Side-chain replacements in a minibinder against the sulfur carrier protein FdhD

A cysteine at the end of a β-strand, followed directly by a proline, marked the binding site on the target, the bacterial sulfur carrier protein FdhD. The binder was a 63-residue minibinder. All structures and effects on binding were predicted computationally, and none was measured.

Target sequence: MHPQEVTLTHITTVVTPQGSRQQEEKLAIETPYTVALNDETIGASMVLPVGLAEFGVGFLFGQGYIKKPEEVREVIVCPEGRISVYADVPQSKPKEVIITSGCGGTGKIPREMLEGAFDPLQEYTLSFDEVRRFILQVLHTSQLGHETHCIHGCGLWADGEVKAFFEDVGRHNAVDKVLGAILLGKAPVKCAVYTTGRLTSDMVLKCARMGIPIVMSRTAPSSLGLAIARQAGLTLAAYARPDRLNIFNAPERIRL

Starting binder sequence: MRRRYRYRGLTVEVSPNPDSPSSHHYDVEVDGRPYEAFLRDNEAFSVRYRGRFVRVDPKARER

Folding the sequences together gives this model.
Amino acid sequence: MHPQEVTLTHITTVVTPQGSRQQEEKLAIETPYTVALNDETIGASMVLPVGLAEFGVGFLFGQGYIKKPEEVREVIVCPEGRISVYADVPQSKPKEVIITSGCGGTGKIPREMLEGAFDPLQEYTLSFDEVRRFILQVLHTSQLGHETHCIHGCGLWADGEVKAFFEDVGRHNAVDKVLGAILLGKAPVKCAVYTTGRLTSDMVLKCARMGIPIVMSRTAPSSLGLAIARQAGLTLAAYARPDRLNIFNAPERIRL
Amino acid sequence: MRRRYRYRGLTVEVSPNPDSPSSHHYDVEVDGRPYEAFLRDNEAFSVRYRGRFVRVDPKARER
């Protein structure tokens, strides 16, 4: 598939107390995509058209349809705006969902993802220097964020490097793309994840169910997001910058 | 490696996706319409093209 254009240029009028002038600005593109599982349409989202196969699988994971990488057999991204995922999973009845606070309506949580104990997390630690390098590499890679000012990003650090990085207008979509990269075998579960978006309950829950031991955000967690992090035993950190980090849960995974 | 062949009067092209480190990710074209595919086992599959199912084989012999 040829790369799609991800920005448009628009002429704005800048107004100040001294007058006005015209200025070009770049806008992020959103494209509608439906996601299907074994030929059944599950849902749709407005997506930045990059990482579409990852988005489709990550979305289905976040909705509780896919749980493990080995379940995914094929993903077909079609030019008419459909992501068809074929997986060795049972066809499910419609799921009961809980609508959470969030942008774009993708903050829904199936009730069954909230139920049950979390699997034990793998042992994993990072030095603060590694955290700093991770965040700096994400900032360096975040070109659309600098150009459009309306983009969220999500990065994954493993084995001393950023293994996956995705952007989207929706913070949930960017995280789903990173989770999708794990499900497609492009990154390991034994990792740290950094998002520009808030760590609400649905965001933390997805990472916890994937088994990710370290979850960080540039911004803040919610109280329920923290409660889920405690229940899962994952390290939750926020206000994360190259020179500071507020660790809300399980600080032992970050070495000083 | 890129593969190009004819399937029931259509031109099918399939090549590894250059932006993926995995050998399981492919760019596909059917008479110029672009698809993207992930294939866990690198086996042949079908895509829908103008109401038809078109067989795509990443291991097809070129013509």

In the starting model, the binder's fourth strand paired with that target strand. Binder E36, F38 and the loop residue R40 made backbone hydrogen bonds to target V77, V75 and R73, respectively. Each variant was made from, and compared with, the best design so far, termed the working design.

Following Y to F at position 35, E to Q at 36, A to R at 37 and F to L at 45, the complex was predicted to be far less stable. Binder Y35 had rested on target C78 and P79, E36 on target M1 and V77, and F45 on target I76. The variant could not be placed reliably, and no single replacement could be blamed.

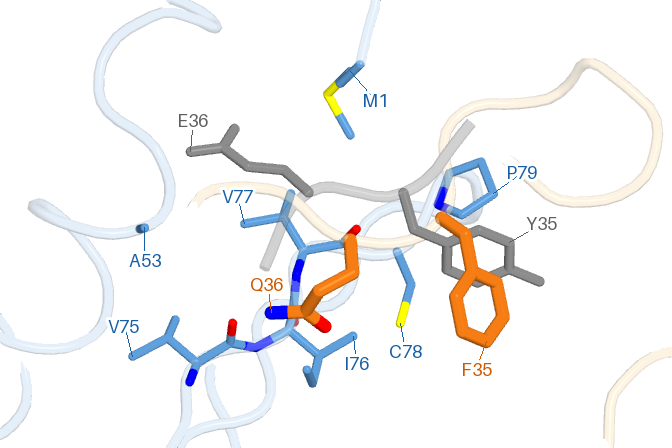
E to Q at 36 and Y to F at 35, overlaid on the earlier pose near target V77, C78 and P79, with old side chains gray, new ones orange and target residues blue. The close-ups each come from a single predicted structure, whose polar contacts are dashed; the text counts only contacts that most of the models share.

For V to I at position 28, R to M at 33, P to D at 34 and A to Y at 37, the computed call was far worse. Methionine could not keep the salt bridge from binder R33 to target E80, and aspartate put a charge where binder P34 had met target M1. No dependable complex emerged to show what mattered.

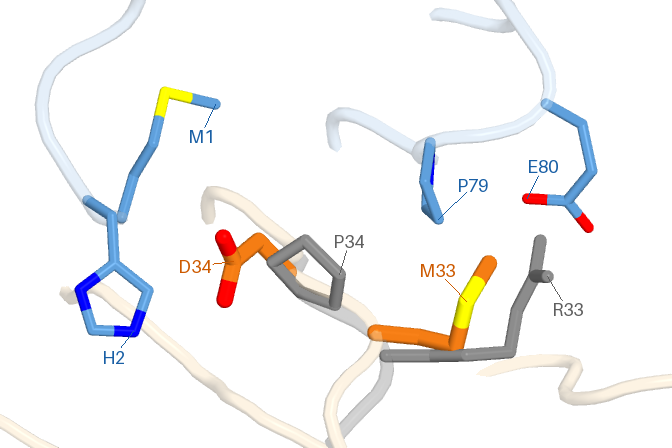
P to D at 34 and R to M at 33, with target M1, H2, P79 and E80.

With R to G at position 40, predicted binding came out far weaker. The arginine had lain against target R73 and hydrogen-bonded to the backbone of target P69 and V72. Glycine removed that side chain and probably loosened the loop, although its binding geometry remained uncertain.

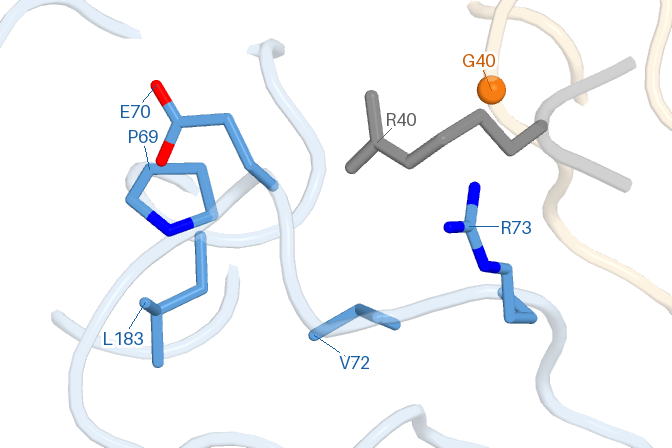
R to G at 40, with target P69, V72 and R73.

Following V to I at position 28, R to M at 33, E to F at 36 and L to Y at 39, the modelled complex showed severely impaired binding. The variant again gave up the bridge to target E80, and it added two rings to the pairing strand. Without a credible placement, these effects could not be separated.

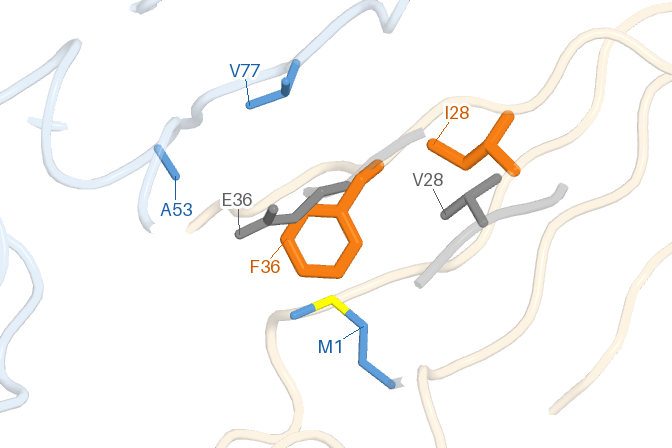
E to F at 36 and V to I at 28, with target M1, A53 and V77.

Introducing H to S at position 25, E to I at 29, Y to Q at 35 and F to N at 45 greatly decreased predicted affinity. Binder H25 and E29 had hydrogen-bonded to target K186 and H2, while the two rings had covered target I76, C78 and P79. Disturbing so much at once may explain why no clear binding mode appeared.

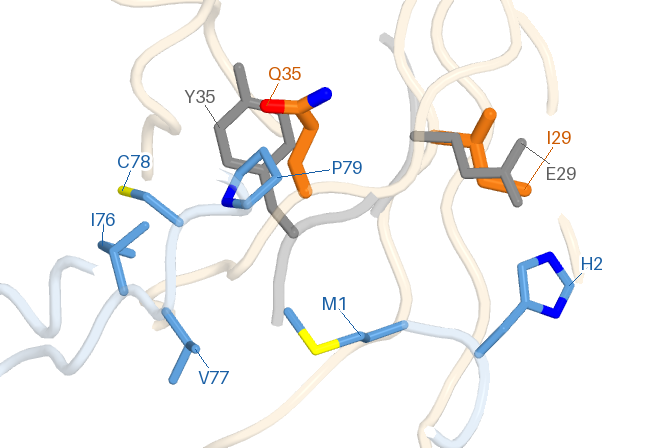
Y to Q at 35 and E to I at 29, overlaid on the earlier pose near target H2, C78 and P79.

Following F to Y at position 38, the complex was predicted to be more stable. Tyrosine kept the backbone bond and the packing against target V72, V75 and L184, and also reached target E74. Nearby, binder R40 shifted a hydrogen bond from the backbone of target P69 to that of E70, settled against target V72 and formed a salt bridge with target D88. The gain may thus have been partly indirect. This variant became the working design.

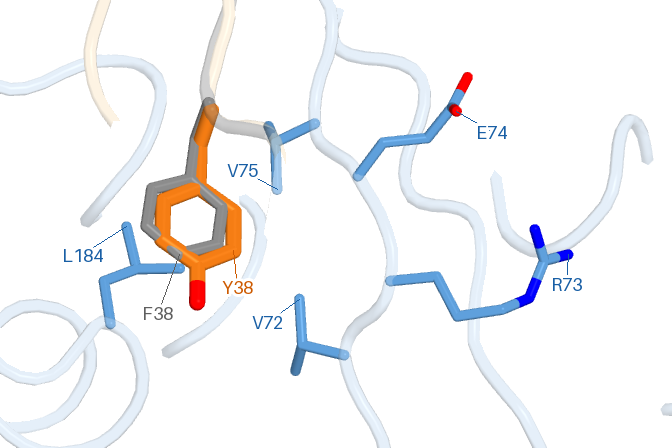
F to Y at 38, with target V72, E74, V75 and L184.

For E to L at position 36, Y to A at 38, L to R at 39 and F to V at 45, the computed call was far worse. The rings covering target V72, V75, L184 and I76 gave way to small side chains. Lost packing was a plausible cause, but the model was too uncertain to confirm it.

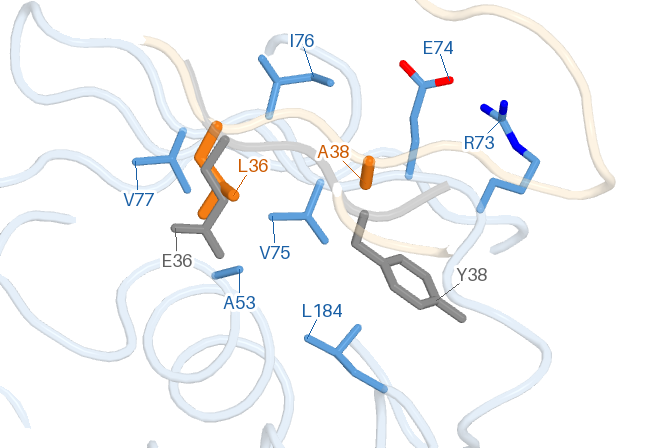
Y to A at 38 and E to L at 36, overlaid on the earlier pose near target V75, V77 and L184.

With R to A at position 40, predicted binding came out far weaker than for the working design. Alanine retained the backbone bond and packing with target R73 but lost target E70, V72 and D88. Together with the glycine result, this suggested that the long, positive side chain was itself needed.

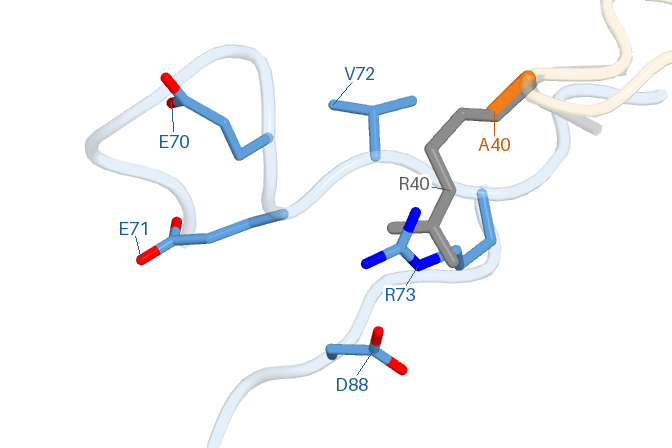
R to A at 40, with target E70, V72, R73 and D88.

Following E to D at position 36, the modelled complex showed greatly impaired binding. Aspartate kept the backbone bond and packing with target V77, and no longer lay close to the like charge of target E54. The contacts did not explain the loss.

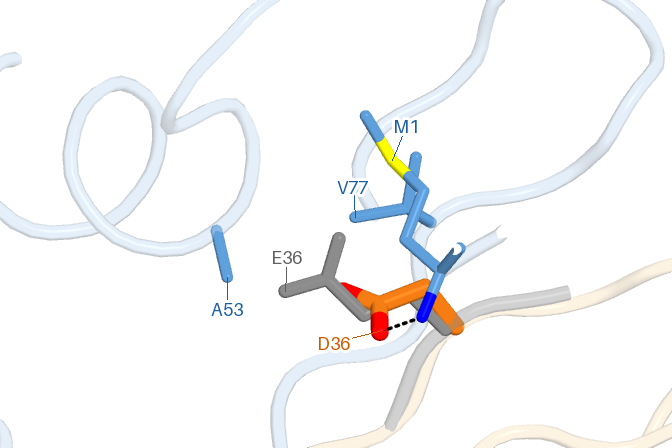
E to D at 36, with target M1, A53 and V77.

Introducing H to Q at position 25, P to L at 34, Y to W at 35 and F to H at 45 decreased predicted affinity. Glutamine still hydrogen-bonded to target K186 but stopped packing against it. Tryptophan extended to target I76, which histidine left for target E74 and Y86. New contacts, including a salt bridge from binder R50 to target E80, apparently did not compensate.

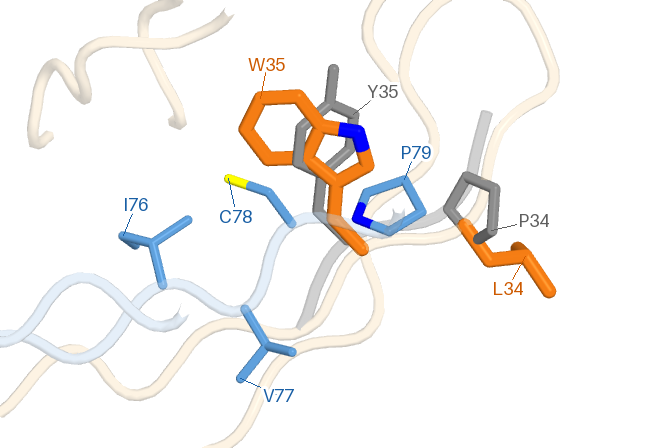
Y to W at 35 and P to L at 34, with target I76, C78 and P79.

Following R to N at position 33, P to L at 34, Y to Q at 35 and R to Q at 40, the complex was predicted to be far less stable. No trustworthy arrangement was found. Neutral amides could not reproduce the salt bridges to target E80 and D88, which may have compounded the loss of the ring over target C78.

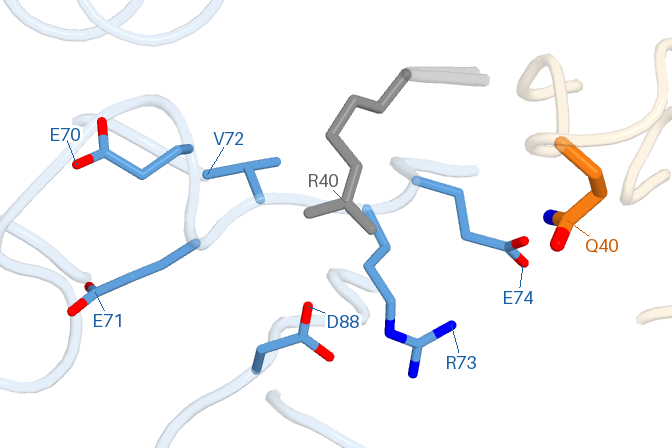
R to Q at 40, overlaid on the earlier pose near target E70, R73 and D88.

For P to L at position 34, L to Y at 39, R to D at 40 and V to Y at 47, the computed call was far worse. Of the original residues, only binder R40 had done more than graze the target. An aspartate there would probably be repelled by target D88, though the interface was unresolved and the replacement was not tested alone.

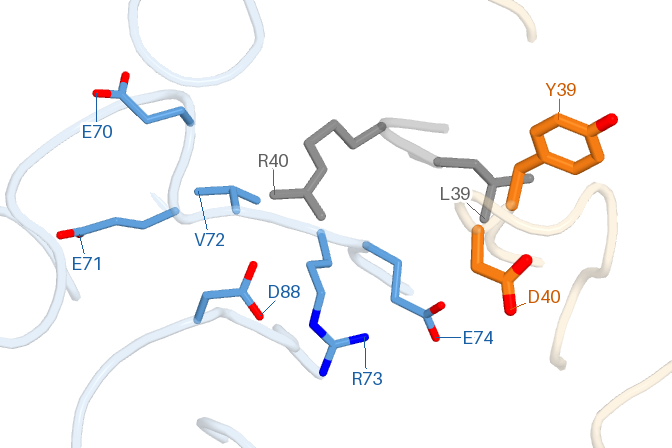
R to D at 40 and L to Y at 39, overlaid on the earlier pose near target E70, E74 and D88.

With H to K at position 25, predicted binding came out far weaker. Histidine had packed against target K186 and hydrogen-bonded to it, whereas lysine only brought a like charge close. Binder R40 also lost its bridge to target D88, so both local repulsion and a more distant shift may have contributed.

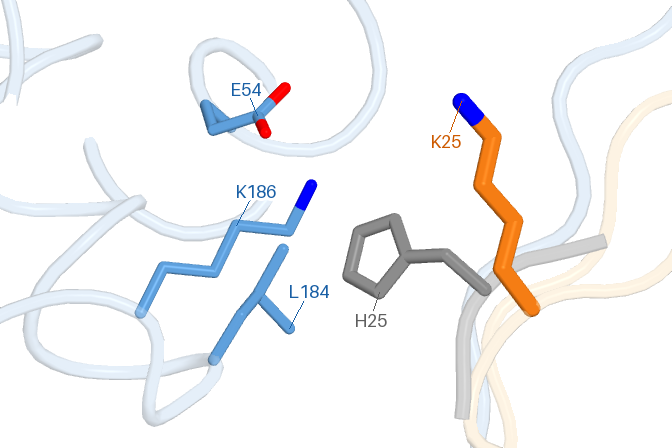
H to K at 25, with target E54, L184 and K186.

Following R to H at position 33, E to F at 36, L to R at 39 and V to I at 47, the modelled complex showed impaired binding. Phenylalanine preserved the strand pairing and met target A53, arginine bridged to target E74, and isoleucine lay against target I76. Position 33, however, lost target P79 and E80, and binder R40 left target V72, which perhaps outweighed those additions.

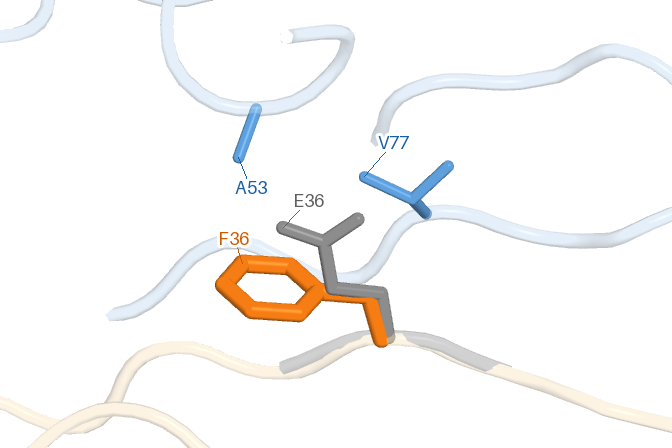
E to F at 36, with target A53 and V77.

Introducing E to P at position 36 sharply decreased predicted affinity. Proline lacks the amide hydrogen used in strand pairing and fits poorly within a sheet. It probably disrupted the backbone link to target V77, consistent with the absence of a well-defined complex.

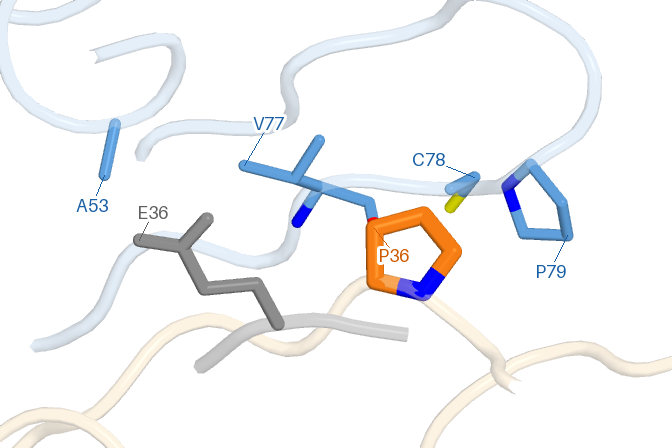
E to P at 36, overlaid on the earlier pose near target A53 and V77.

Following R to Y at position 33, the complex was predicted to be less stable. Tyrosine still touched target P79, now joined by binder P34, but could not form the salt bridge to target E80. Loss of that charge pair was the likeliest cause.

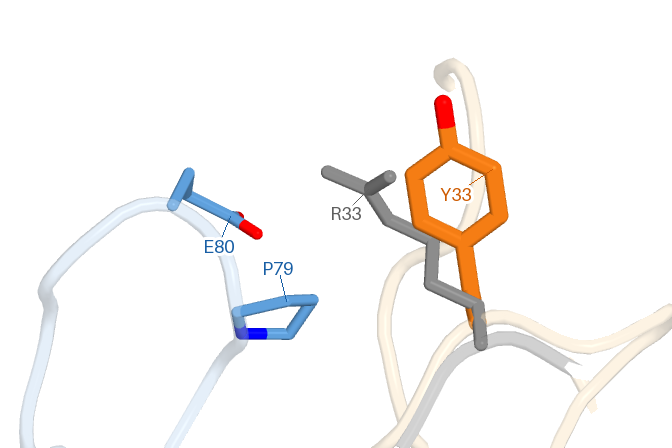
R to Y at 33, with target P79 and E80.

For R to W at position 33, Y to L at 35, A to L at 37 and F to N at 45, the computed call was far worse. Binder positions 33 and 35 largely let go of target C78, P79 and E80, while positions 37, 39 and 45 gathered around target E74. Contacts with that glutamate again seemed a poor substitute.

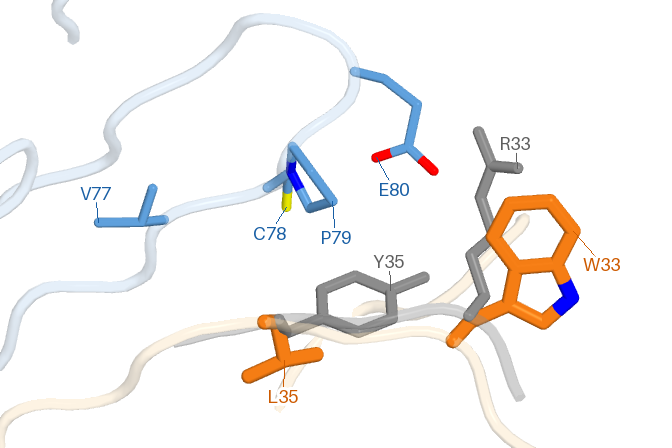
Y to L at 35 and R to W at 33, with target C78, P79 and E80.

With H to R at position 25, R to K at 33, Y to V at 38 and A to G at 44, predicted binding came out stronger. Position 25 exchanged target K186 for a salt bridge to target E54, which lysine had not made there. Binder D19 took up target K186, although close to the like charge of E54, and binder E36 no longer crowded that glutamate. Valine kept the backbone bond to target V75 and contact with L184, binder K33 only brushed target P79, and G44 made no lasting contact. Better charge pairing may have offset the reduced packing and the lost bridge to target E80, but no replacement was isolated. All four were kept.

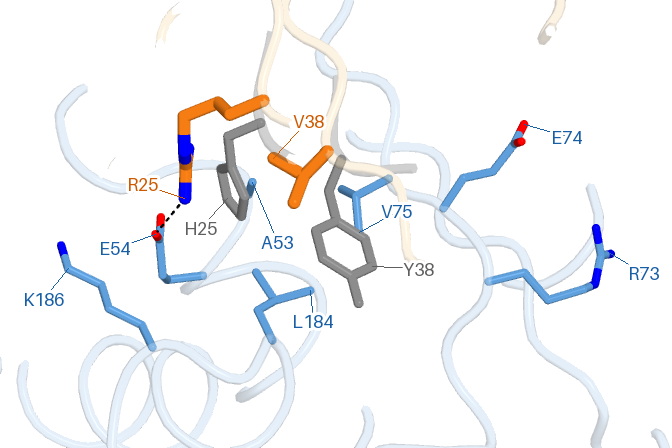
Y to V at 38 and H to R at 25, with target E54, V75, L184 and K186.

This last variant was the best overall, predicted to bind far better than the starting design and through a confidently modelled interface.

Final binder sequence: MRRRYRYRGLTVEVSPNPDSPSSHRYDVEVDGKPYEAVLRDNEGFSVRYRGRFVRVDPKARER

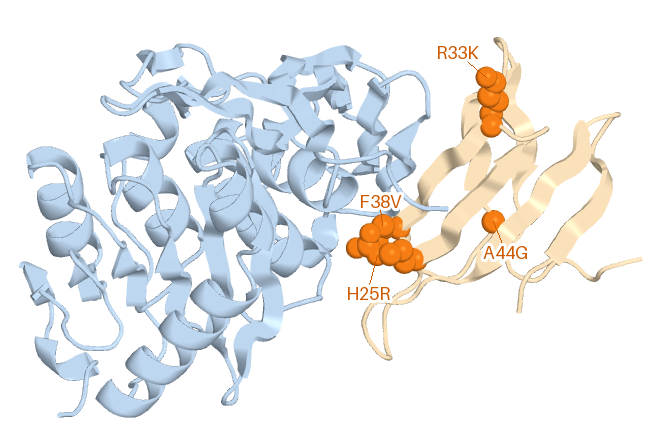
The final complex, with the target pale blue, the binder pale orange and side chains that differ from the start as orange spheres.

The predictions favored a binder that paired its backbone with target V77, V75 and R73 through positions 36, 38 and 40. The clearest side-chain preference was arginine at binder position 40, reaching target D88 and the backbone of E70. Glutamate at 36 was favored over aspartate or proline, while tyrosine or, in combination, valine served at 38 against target L184. Binder P34 and Y35 covered target P79, with Y35 also on C78, F45 and V47 covered target I76, and D27 held target M1, though none was varied alone. Around target E54 and K186, the best model used complementary charges from binder R25 and D19. The predictions disfavored shortening R40, lysine at 25, tyrosine at 33, and combinations that traded the aromatic rings at 35 and 45 for smaller side chains.